# Tuning an antibody against GABARAPL1

The target is gamma-aminobutyric acid receptor-associated protein-like 1 (GABARAPL1), a member of the ATG8 family of autophagy proteins.

Target sequence: MKFQYKEDHPFEYRKKEGEKIRKKYPDRVPVIVEKAPKARVPDLDKRKYLVPSDLTVGQFYFLIRKRIHLRPEDALFFFVNNTIPPTSATMGQLYEDNHEEDYFLYVAYSDESVYGK

The site spans helices, strands and loops, mixing hydrophobic patches with charged side chains, many of them basic. The binder is an antibody Fv, numbered sequentially along each chain.

Starting design: VH: QVQLVQSGAEVKKPGSSVKVSCKASGYGFRFIVISWVRQAPGQGLEWIGGIDTYYGTTNYNAKFQGRVTITVDKSTTTAYMELSSLRSEDTAVYFCARVEIQIDYDKMDVWGQGTTVTVSS VL: DIQMTQSPSSLSASVGDRVTITCKASQSIDSDLAWYQQKPGKAPKFLIYAASNRASGVPDRFSGSGSGTDFTLTISSLQPEDFATYFCQQSYTITYTFGQGTKLEIK

Folding the sequences together gives this model.
């Protein structure tokens, strides 16, 4: 999946940042959240999130919906490694299973149920 | 907006304990750290410790390790700092502060009004 | 613990002066430094975060700079309300430390 954070910063920079924050706040996970390509939803005002490990994916989903000002009827989907994560999983479990080598979890959001459509 | 309101002034004898409360009003209590900082008369700021309001995880200044306990009650959105075995050197104004934690910075952006603790015989 | 050393410990200046306060860390703290202003009888007021970013509502005359071990707070044109004590604070580790403070007095 394509993320502007990776284009803005070289790997060694991102890894240093991720390692530092994991050591400083081990009960929280660093997450990059960006709009998927071609998605017809508002952009987020920031892309770096430090979230509690036992926050559920569903709870984080709700926070992102509010931050981009979606109506209850508007569709929103998360993508992690091109897959929609289960809402009952914790962000800590999702991070553990899917974080990249720079120690960040990458999450894309879209109004479409298929990434990049 | 978070506001932090602390309990009132206390006068204590040496050897006793004091417990100061810090009630947060507003939203976002579960996603912050509450930090405690003291200031003796005419002196600088000294960090005591802090608590992650989500997990209850504490971190303390080594100087106070063993005689300070910081706790949180999520249902009342209130943090507490208890300092035991008080001495005259513990006479100070005790502040609580919200720490907004971010990947690339921390900031103590909201402070309580302070609680004066006087330790005298 | 990371020791934070401010200088000078006190400073006398006149309205309109340019004032510079320094803060030195005992080890590199990257840019994880904040500056606070405190007036007598009041809680500290948040001024600068991440070494150089002004907090909301802080006037443009306040600026911060530095990284690593050496940091500077500058007030470009001193105003009457700026007479206060200033503290630096590192957040590189979760065990925060403050500098000793710099008392800025009217000349």
């Amino acid at each position: 999946m394509k993320f502007q954070y990776k284009e803005d910063h070289p790997f060694e920079y991102r890894k240093k940042e991720g390692e530092k924050i994991r050591k400083k706040y081990p009960d929280r996970v660093p997450v990059i959240v960006e709009k998927a390509p071609k998605a017809r939803v508002p952009d987020l005002d920031k892309r770096k999130y430090l979230v509690p490990s036992d926050l559920t994916v569903g709870q984080f989903y709700f926070l992102i919906r509010k931050r981009i000002h979606l109506r209850p009827e508007d569709a929103l989907f998360f993508f992690v490694n091109n897959t929609i994560p289960p809402t009952s999983a914790t962000m800590g479990q999702l991070y553990e299973d899917n974080h990249e080598e720079d120690y960040f979890l990458y999450v894309a959001y879209s109004d479409e149920s298929v990434y990049g459509k | 907006q978070v506001q932090l309101v602390q309990s009132g002034a206390e006068v204590k004898k040496p050897g006793s304990s004091v417990k100061v409360s810090c009630k947060a009003s507003g939203y976002g209590f579960r996603f912050i750290v509450i930090s405690w900082v003291r200031q003796a008369p005419g002196q600088g700021l000294e960090w005591i410790g802090g608590i992650d309001t989500y997990y209850g995880t504490t971190n303390y200044n080594a100087k106070f390790q063993g005689r300070v306990t910081i706790t949180v009650d999520k249902s009342t959105t209130t943090a507490y700092m208890e300092l035991s075995s008080l001495r005259s050197e513990d006479t100070a104004v005790y502040f609580c502060a919200r720490v907004e934690i971010q990947i690339d910075y921390d900031k103590m952006d909201v402070w309580g009004q302070g609680t004066t603790v006087t330790v005298s015989s | 613990d990371i020791q934070m050393t401010q200088s000078p410990s006190s400073l006398s200046a006149s309205v309109g002066d340019r004032v510079t306060i320094t803060c030195k860390a005992s080890q590199s703290i990257d840019s994880d430094l904040a500056w606070y202003q405190q007036k007598p009888g009041k809680a500290p007021k948040f001024l600068i975060y991440a070494a150089s970013n002004r907090a909301s509502g802080v006037p443009d005359r306040f600026s911060g700079s530095g990284s690593g071990t050496d940091f500077t707070l500058t007030i470009s044109s001193l105003q009457p309300e700026d007479f206060a004590t200033y503290f630096c604070q590192q957040s590189y580790t979760i065990t925060y430390t403050f500098g000793q403070g710099t008392k800025l007095e009217i000349k």

Every structure and binding effect described here, however believable, comes from computation rather than measurement. Each variant is built on the running best and compared with it.

## Heavy-chain Tyr54→Lys + Ile101→Leu

What do a lysine in CDR-H2 and a leucine in CDR-H3 do together?

Prediction: The pair is expected to hurt. Heavy-chain Lys54 replaces tyrosine's packing and hydrogen bond to target Asp54 with a salt bridge, while neighbouring Tyr55 loses its bond to that residue's backbone. Heavy-chain Leu101 keeps isoleucine's contacts, hinting that the cost lies at position 54. The starting design stays.

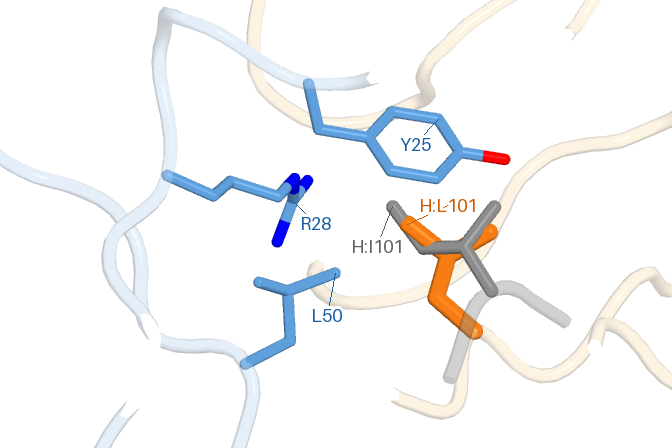
Heavy-chain Ile101→Leu, with the old side chain gray, the new one orange, and target Tyr25, Arg28 and Leu50 blue. Throughout, dashed lines are the polar contacts of just the one model drawn; the description keeps to bonds found in a majority of the models.

## Light-chain Asp32→Gln

What happens when this CDR-L1 acid becomes a neutral amide?

Prediction: The modelled interaction gets stronger. Light-chain Asp32 and Asp30 both lose salt bridges to target Lys20, and the glutamine only grazes target Lys20 and Lys24. These contacts do not explain the gain. The variant becomes the running best.

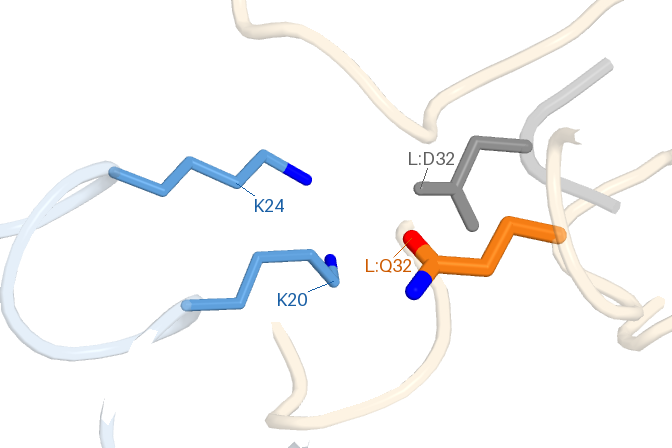
Light-chain Asp32→Gln beside target Lys20 and Lys24.

## Heavy-chain Phe31→Leu + Tyr55→Thr + Asp104→Gly + light-chain Tyr92→Arg

How does replacing three aromatic residues and an acid play out?

Prediction: The combination is predicted to be roughly neutral. Heavy-chain Leu31 lets go of target Leu55, Thr55 retains only packing on target Asp27, and Gly104 drops the salt bridge to target Lys48. Light-chain Arg92 puts a like charge beside target Lys20.

Possibly in compensation, light-chain Asp30 regains its salt bridge, and the glycine removes a repulsion with target Glu17. None of the mutations is kept.

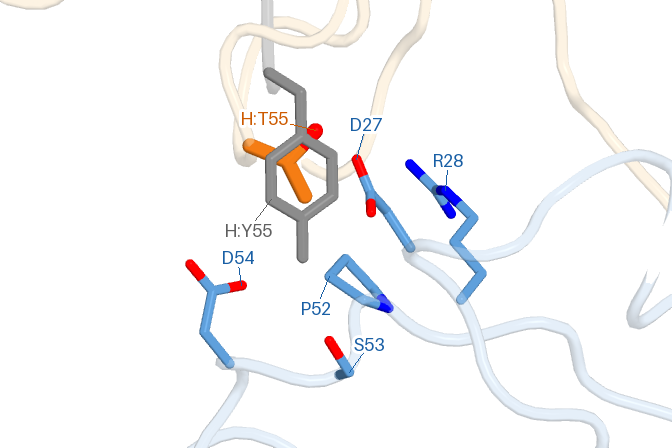
Heavy-chain Tyr55→Thr among target Asp27, Arg28, Pro52, Ser53 and Asp54.

## Heavy-chain Ile101→Leu

Does moving this side chain's branch point matter on its own?

Prediction: The modelled interaction is about unchanged. Leucine still rests against target Tyr25 and Arg28, though no longer Leu50. This points to heavy-chain Lys54 as the first variant's problem, although the light chains differ by a residue. Isoleucine stays.

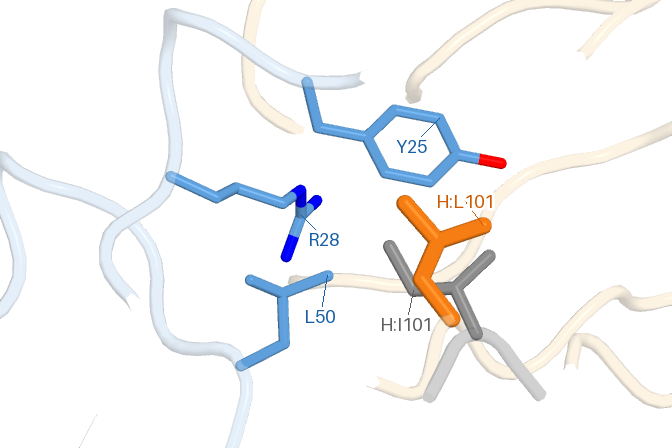
Heavy-chain Ile101→Leu with target Tyr25, Arg28 and Leu50.

## Heavy-chain Phe31→Val + Ile103→Met

What if one hydrophobic side chain shrinks and another lengthens?

Prediction: The variant underperforms in silico. Heavy-chain Val31 touches target Arg28 and Pro52 but misses Leu55 and Leu63, which phenylalanine reaches. Heavy-chain Met103 trades target Glu17 and Leu50 for Ile21. Poorer coverage of the target's leucines may be responsible, and both mutations are discarded.

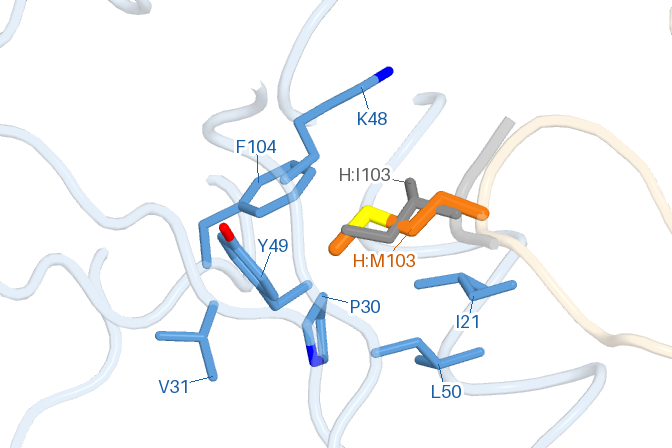
Heavy-chain Ile103→Met near target Ile21, Pro30, Lys48, Tyr49, Leu50 and Phe104.

## Heavy-chain Gln102→Asp + Ile103→Phe + Asp104→Trp + light-chain Thr93→Glu

How does the site respond to two new aromatics and two new acids?

Prediction: Together they are predicted to be deleterious. Heavy-chain Asp102 loses the hydrogen bond to target Lys46, and Phe103 exchanges target Glu17 and Tyr49 for Ile21. Heavy-chain Trp104 meets target Tyr13 and Glu17 but gives up the Lys48 salt bridge. Light-chain Glu93, like threonine, hardly reaches target Lys24. The new packing may not repay the lost polar contacts, and the running best stands.

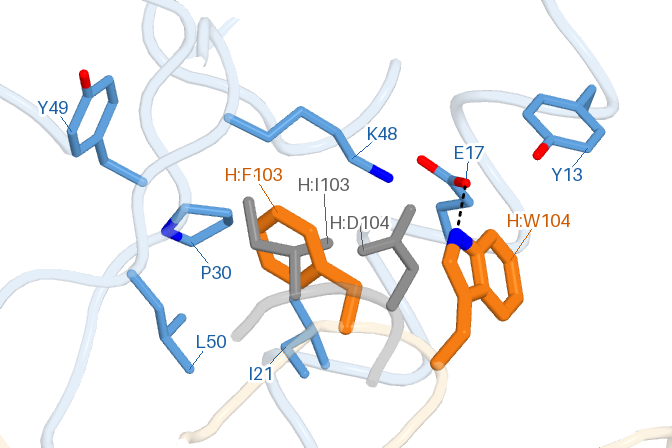
Heavy-chain Ile103→Phe + Asp104→Trp with target Tyr13, Glu17, Ile21, Pro30 and Lys48 to Leu50.

## Heavy-chain Asp52→Gln + Gln102→Trp

What follows from neutralizing a CDR-H2 acid while enlarging a CDR-H3 residue?

Prediction: This is expected to hurt badly. In the running best, heavy-chain Asp52 pairs with target Arg28, and Gln102 hydrogen-bonds to target Lys46. The variant cannot be placed reliably on the target, so lost charge pairing and tryptophan's bulk are only possible causes. It is dropped.

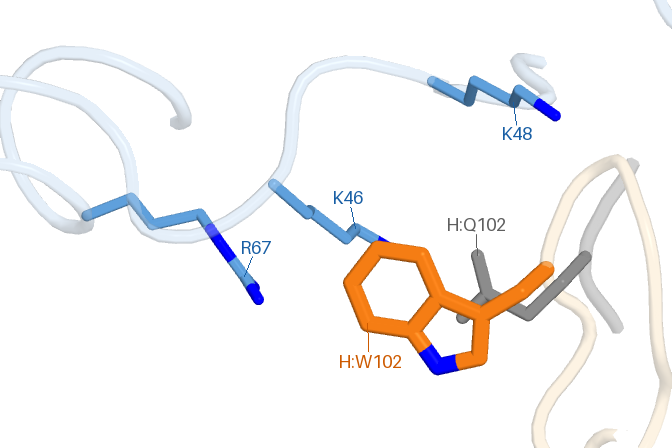
Heavy-chain Gln102→Trp, overlaid on the earlier design's pose, near target Lys46, Lys48 and Arg67.

## Heavy-chain Ile32→Val + Ile101→Leu + Gln102→Leu + light-chain Ile94→Thr

What comes of adjacent leucines in CDR-H3 and smaller residues in CDR-H1 and CDR-L3?

Prediction: The set is predicted to stabilize the complex. Heavy-chain Leu102 gives up the hydrogen bond to target Lys46, which now forms a salt bridge with heavy-chain Glu100. Light-chain Thr94 lies against target Lys24 as well as Tyr25. Heavy-chain position 32 still makes no lasting contact, and Leu101 loses target Leu50.

The new salt bridge and packing may contribute, but no single mutation can be credited. All four enter the running best.

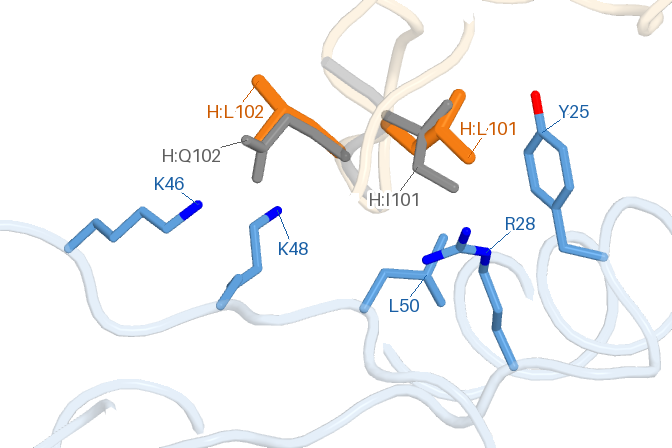
Heavy-chain Ile101→Leu + Gln102→Leu with target Tyr25, Arg28, Lys46, Lys48 and Leu50.

## Heavy-chain Tyr54→Leu + Tyr55→Phe

What if both CDR-H2 tyrosines become purely hydrophobic?

Prediction: The modelled interaction gets much weaker, and no trustworthy binding geometry emerges. Both tyrosines hydrogen-bond to target Asp54, and heavy-chain Tyr55 also bonds to the target backbone at Asp27 and Ser53. Removing both hydroxyls plausibly leaves this polar patch without partners. The tyrosines stay.

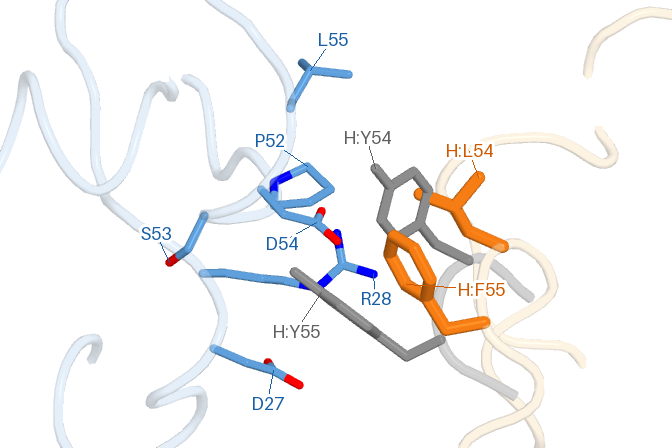
Heavy-chain Tyr54→Leu + Tyr55→Phe, overlaid on the earlier design's pose, with target Asp27, Arg28 and Pro52 to Leu55.

## Heavy-chain Tyr54→Asp + Asp104→Pro

How do an acid in CDR-H2 and a proline in CDR-H3 fare?

Prediction: They are predicted to destabilize the complex severely. The new aspartate pairs with target Arg28 but abandons tyrosine's contacts with target Asp54. Proline touches target Glu17, loses the Lys48 salt bridge and may constrain its loop. Extra packing by heavy-chain Arg30 and Phe31 apparently cannot compensate, and the variant is set aside.

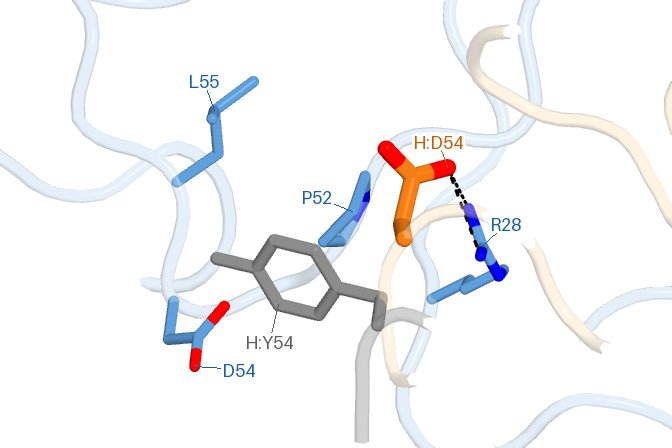
Heavy-chain Tyr54→Asp beside target Arg28, Pro52, Asp54 and Leu55.

## Heavy-chain Phe31→Pro + Tyr55→Ser + Leu101→Ile + light-chain Tyr92→Ser

What happens when three aromatics become small residues and isoleucine returns?

Prediction: This variant underperforms greatly in silico. Heavy-chain Pro31 loses target Leu55, Ser55 has no persistent contact, and Ile101 swaps target Arg28 for Leu50. Light-chain Ser92 loses the packing and backbone hydrogen bond to target Lys20.

The same aromatics are replaced in an earlier, neutral variant, so the particular substitutes or the accompanying sequence probably matter. Nothing carries forward.

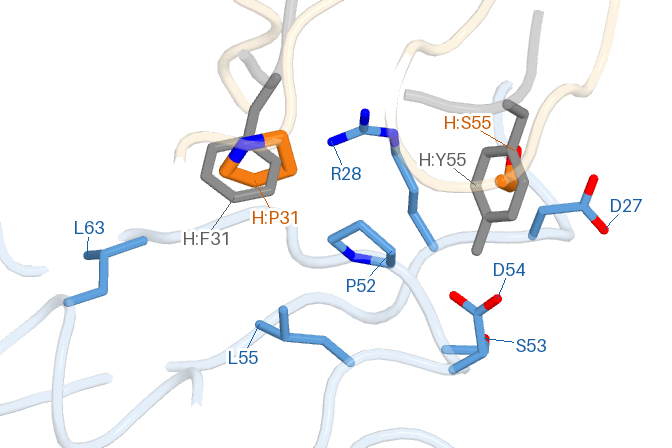
Heavy-chain Phe31→Pro + Tyr55→Ser with target Asp27, Arg28, Pro52 to Leu55, and Leu63.

## Heavy-chain Glu100→Asn + light-chain Gln32→Asp

What if CDR-H3 gives up an acid while CDR-L1 gets one back?

Prediction: The exchange is expected to help. Light-chain Asp32 trades a hydrogen bond to target Lys24 for a salt bridge with Lys20. Heavy-chain Asn100 releases target Lys46, while Leu102 gains packing on target Tyr49 and a backbone-to-backbone hydrogen bond with target Leu50. Heavy-chain Ile103 leaves target Glu17, Ile21 and Pro30.

Since light-chain Asp32→Gln alone is predicted to be beneficial earlier, a rearranged CDR-H3 is a plausible but unproven explanation. Both mutations join the running best.

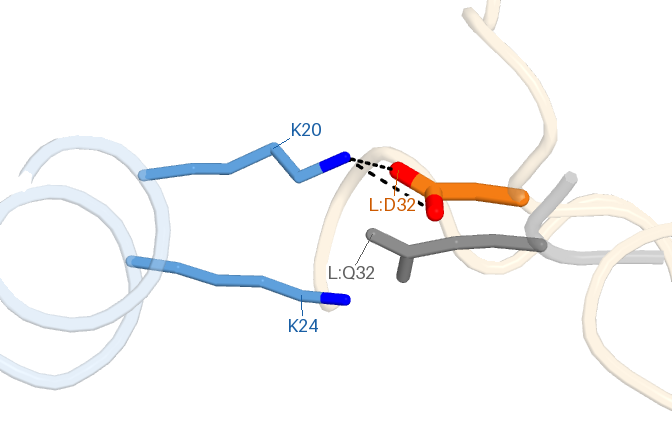
Light-chain Gln32→Asp beside target Lys20 and Lys24.

## Heavy-chain Asp52→Trp + light-chain Thr94→Tyr

How do large aromatics suit these two positions?

Prediction: The pair is predicted to be strongly deleterious, and the model finds no dependable placement. Tryptophan cannot reproduce the salt bridge to target Arg28, and tyrosine may crowd target Lys24 and Tyr25, where threonine sits. Neither is retained.

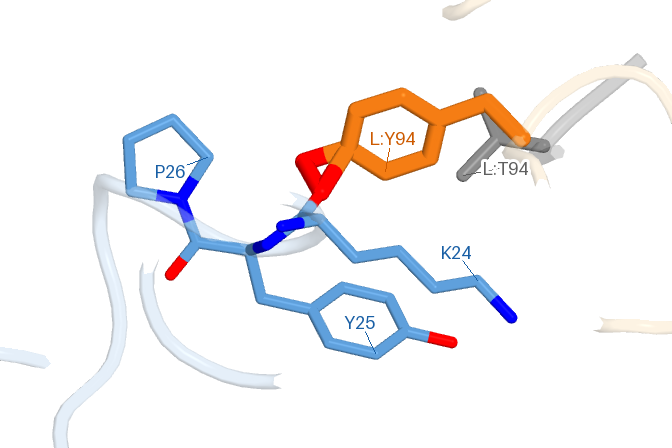
Light-chain Thr94→Tyr near target Lys24, Tyr25 and Pro26.

## Heavy-chain Leu102→Gly + light-chain Thr94→Ile

What does a glycine in CDR-H3 do alongside the original CDR-L3 isoleucine?

Prediction: The modelled interaction gets far weaker. Heavy-chain Gly102 loses both the packing on target Tyr49 and the backbone bond to target Leu50, perhaps because it loosens the loop. Light-chain Ile94 loses target Lys24, and heavy-chain Asp104 switches its salt bridge from target Lys46 to Lys48. The running best is unchanged.

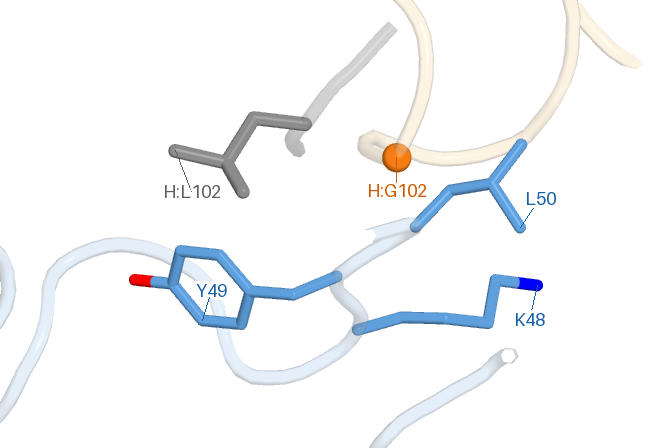
Heavy-chain Leu102→Gly, with the old binder overlaid on the new pose, beside target Lys48, Tyr49 and Leu50.

## The resulting design

The overall best carries heavy-chain Ile32→Val + Glu100→Asn + Ile101→Leu + Gln102→Leu + light-chain Ile94→Thr. It far outperforms the starting design in silico, and its interface is predicted with confidence.

Final design: VH: QVQLVQSGAEVKKPGSSVKVSCKASGYGFRFVVISWVRQAPGQGLEWIGGIDTYYGTTNYNAKFQGRVTITVDKSTTTAYMELSSLRSEDTAVYFCARVNLLIDYDKMDVWGQGTTVTVSS VL: DIQMTQSPSSLSASVGDRVTITCKASQSIDSDLAWYQQKPGKAPKFLIYAASNRASGVPDRFSGSGSGTDFTLTISSLQPEDFATYFCQQSYTTTYTFGQGTKLEIK

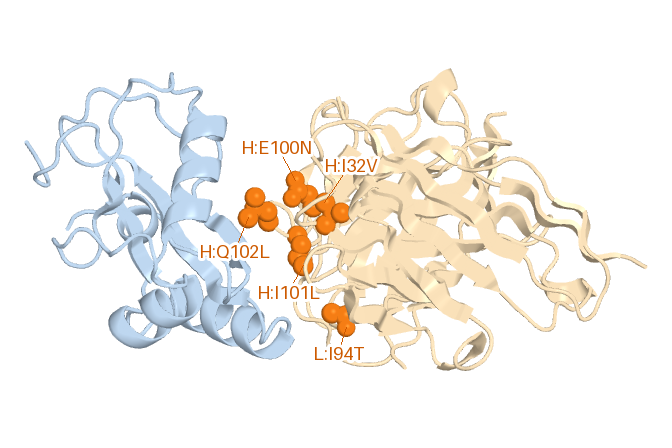
The whole final complex, with the target pale blue, the binder pale orange and side chains that differ from the start as orange spheres.

## What this target wants

The predictions favor a hydrophobic CDR-H3 centre. Heavy-chain Leu101, Leu102, Ile103 and Tyr105 together cover target Ile21, Tyr25, Tyr49 and Leu50, with position 102 adding a backbone hydrogen bond. Position 101 accepts leucine or isoleucine. In CDR-H1, Phe31 is large enough to span target Pro52, Leu55 and Leu63.

Around that centre, they favor acids facing the target's bases: heavy-chain Asp52, Asp104 and Asp106 pair with target Arg28, Lys46 and Lys24, respectively. Light-chain Asp30 and Asp32 meet target Lys20, though glutamine at 32 is preferred in the starting context. Heavy-chain positions 54 and 55 suit tyrosines, which both pack and hydrogen-bond, while light-chain position 94 accommodates a compact threonine.

The predictions argue against replacing heavy-chain Asp52, putting a charge at heavy-chain 54, removing both CDR-H2 tyrosine hydroxyls, or using glycine or tryptophan at heavy-chain 102. Each warning rests on combined mutations, so the cost of any one substitution remains uncertain.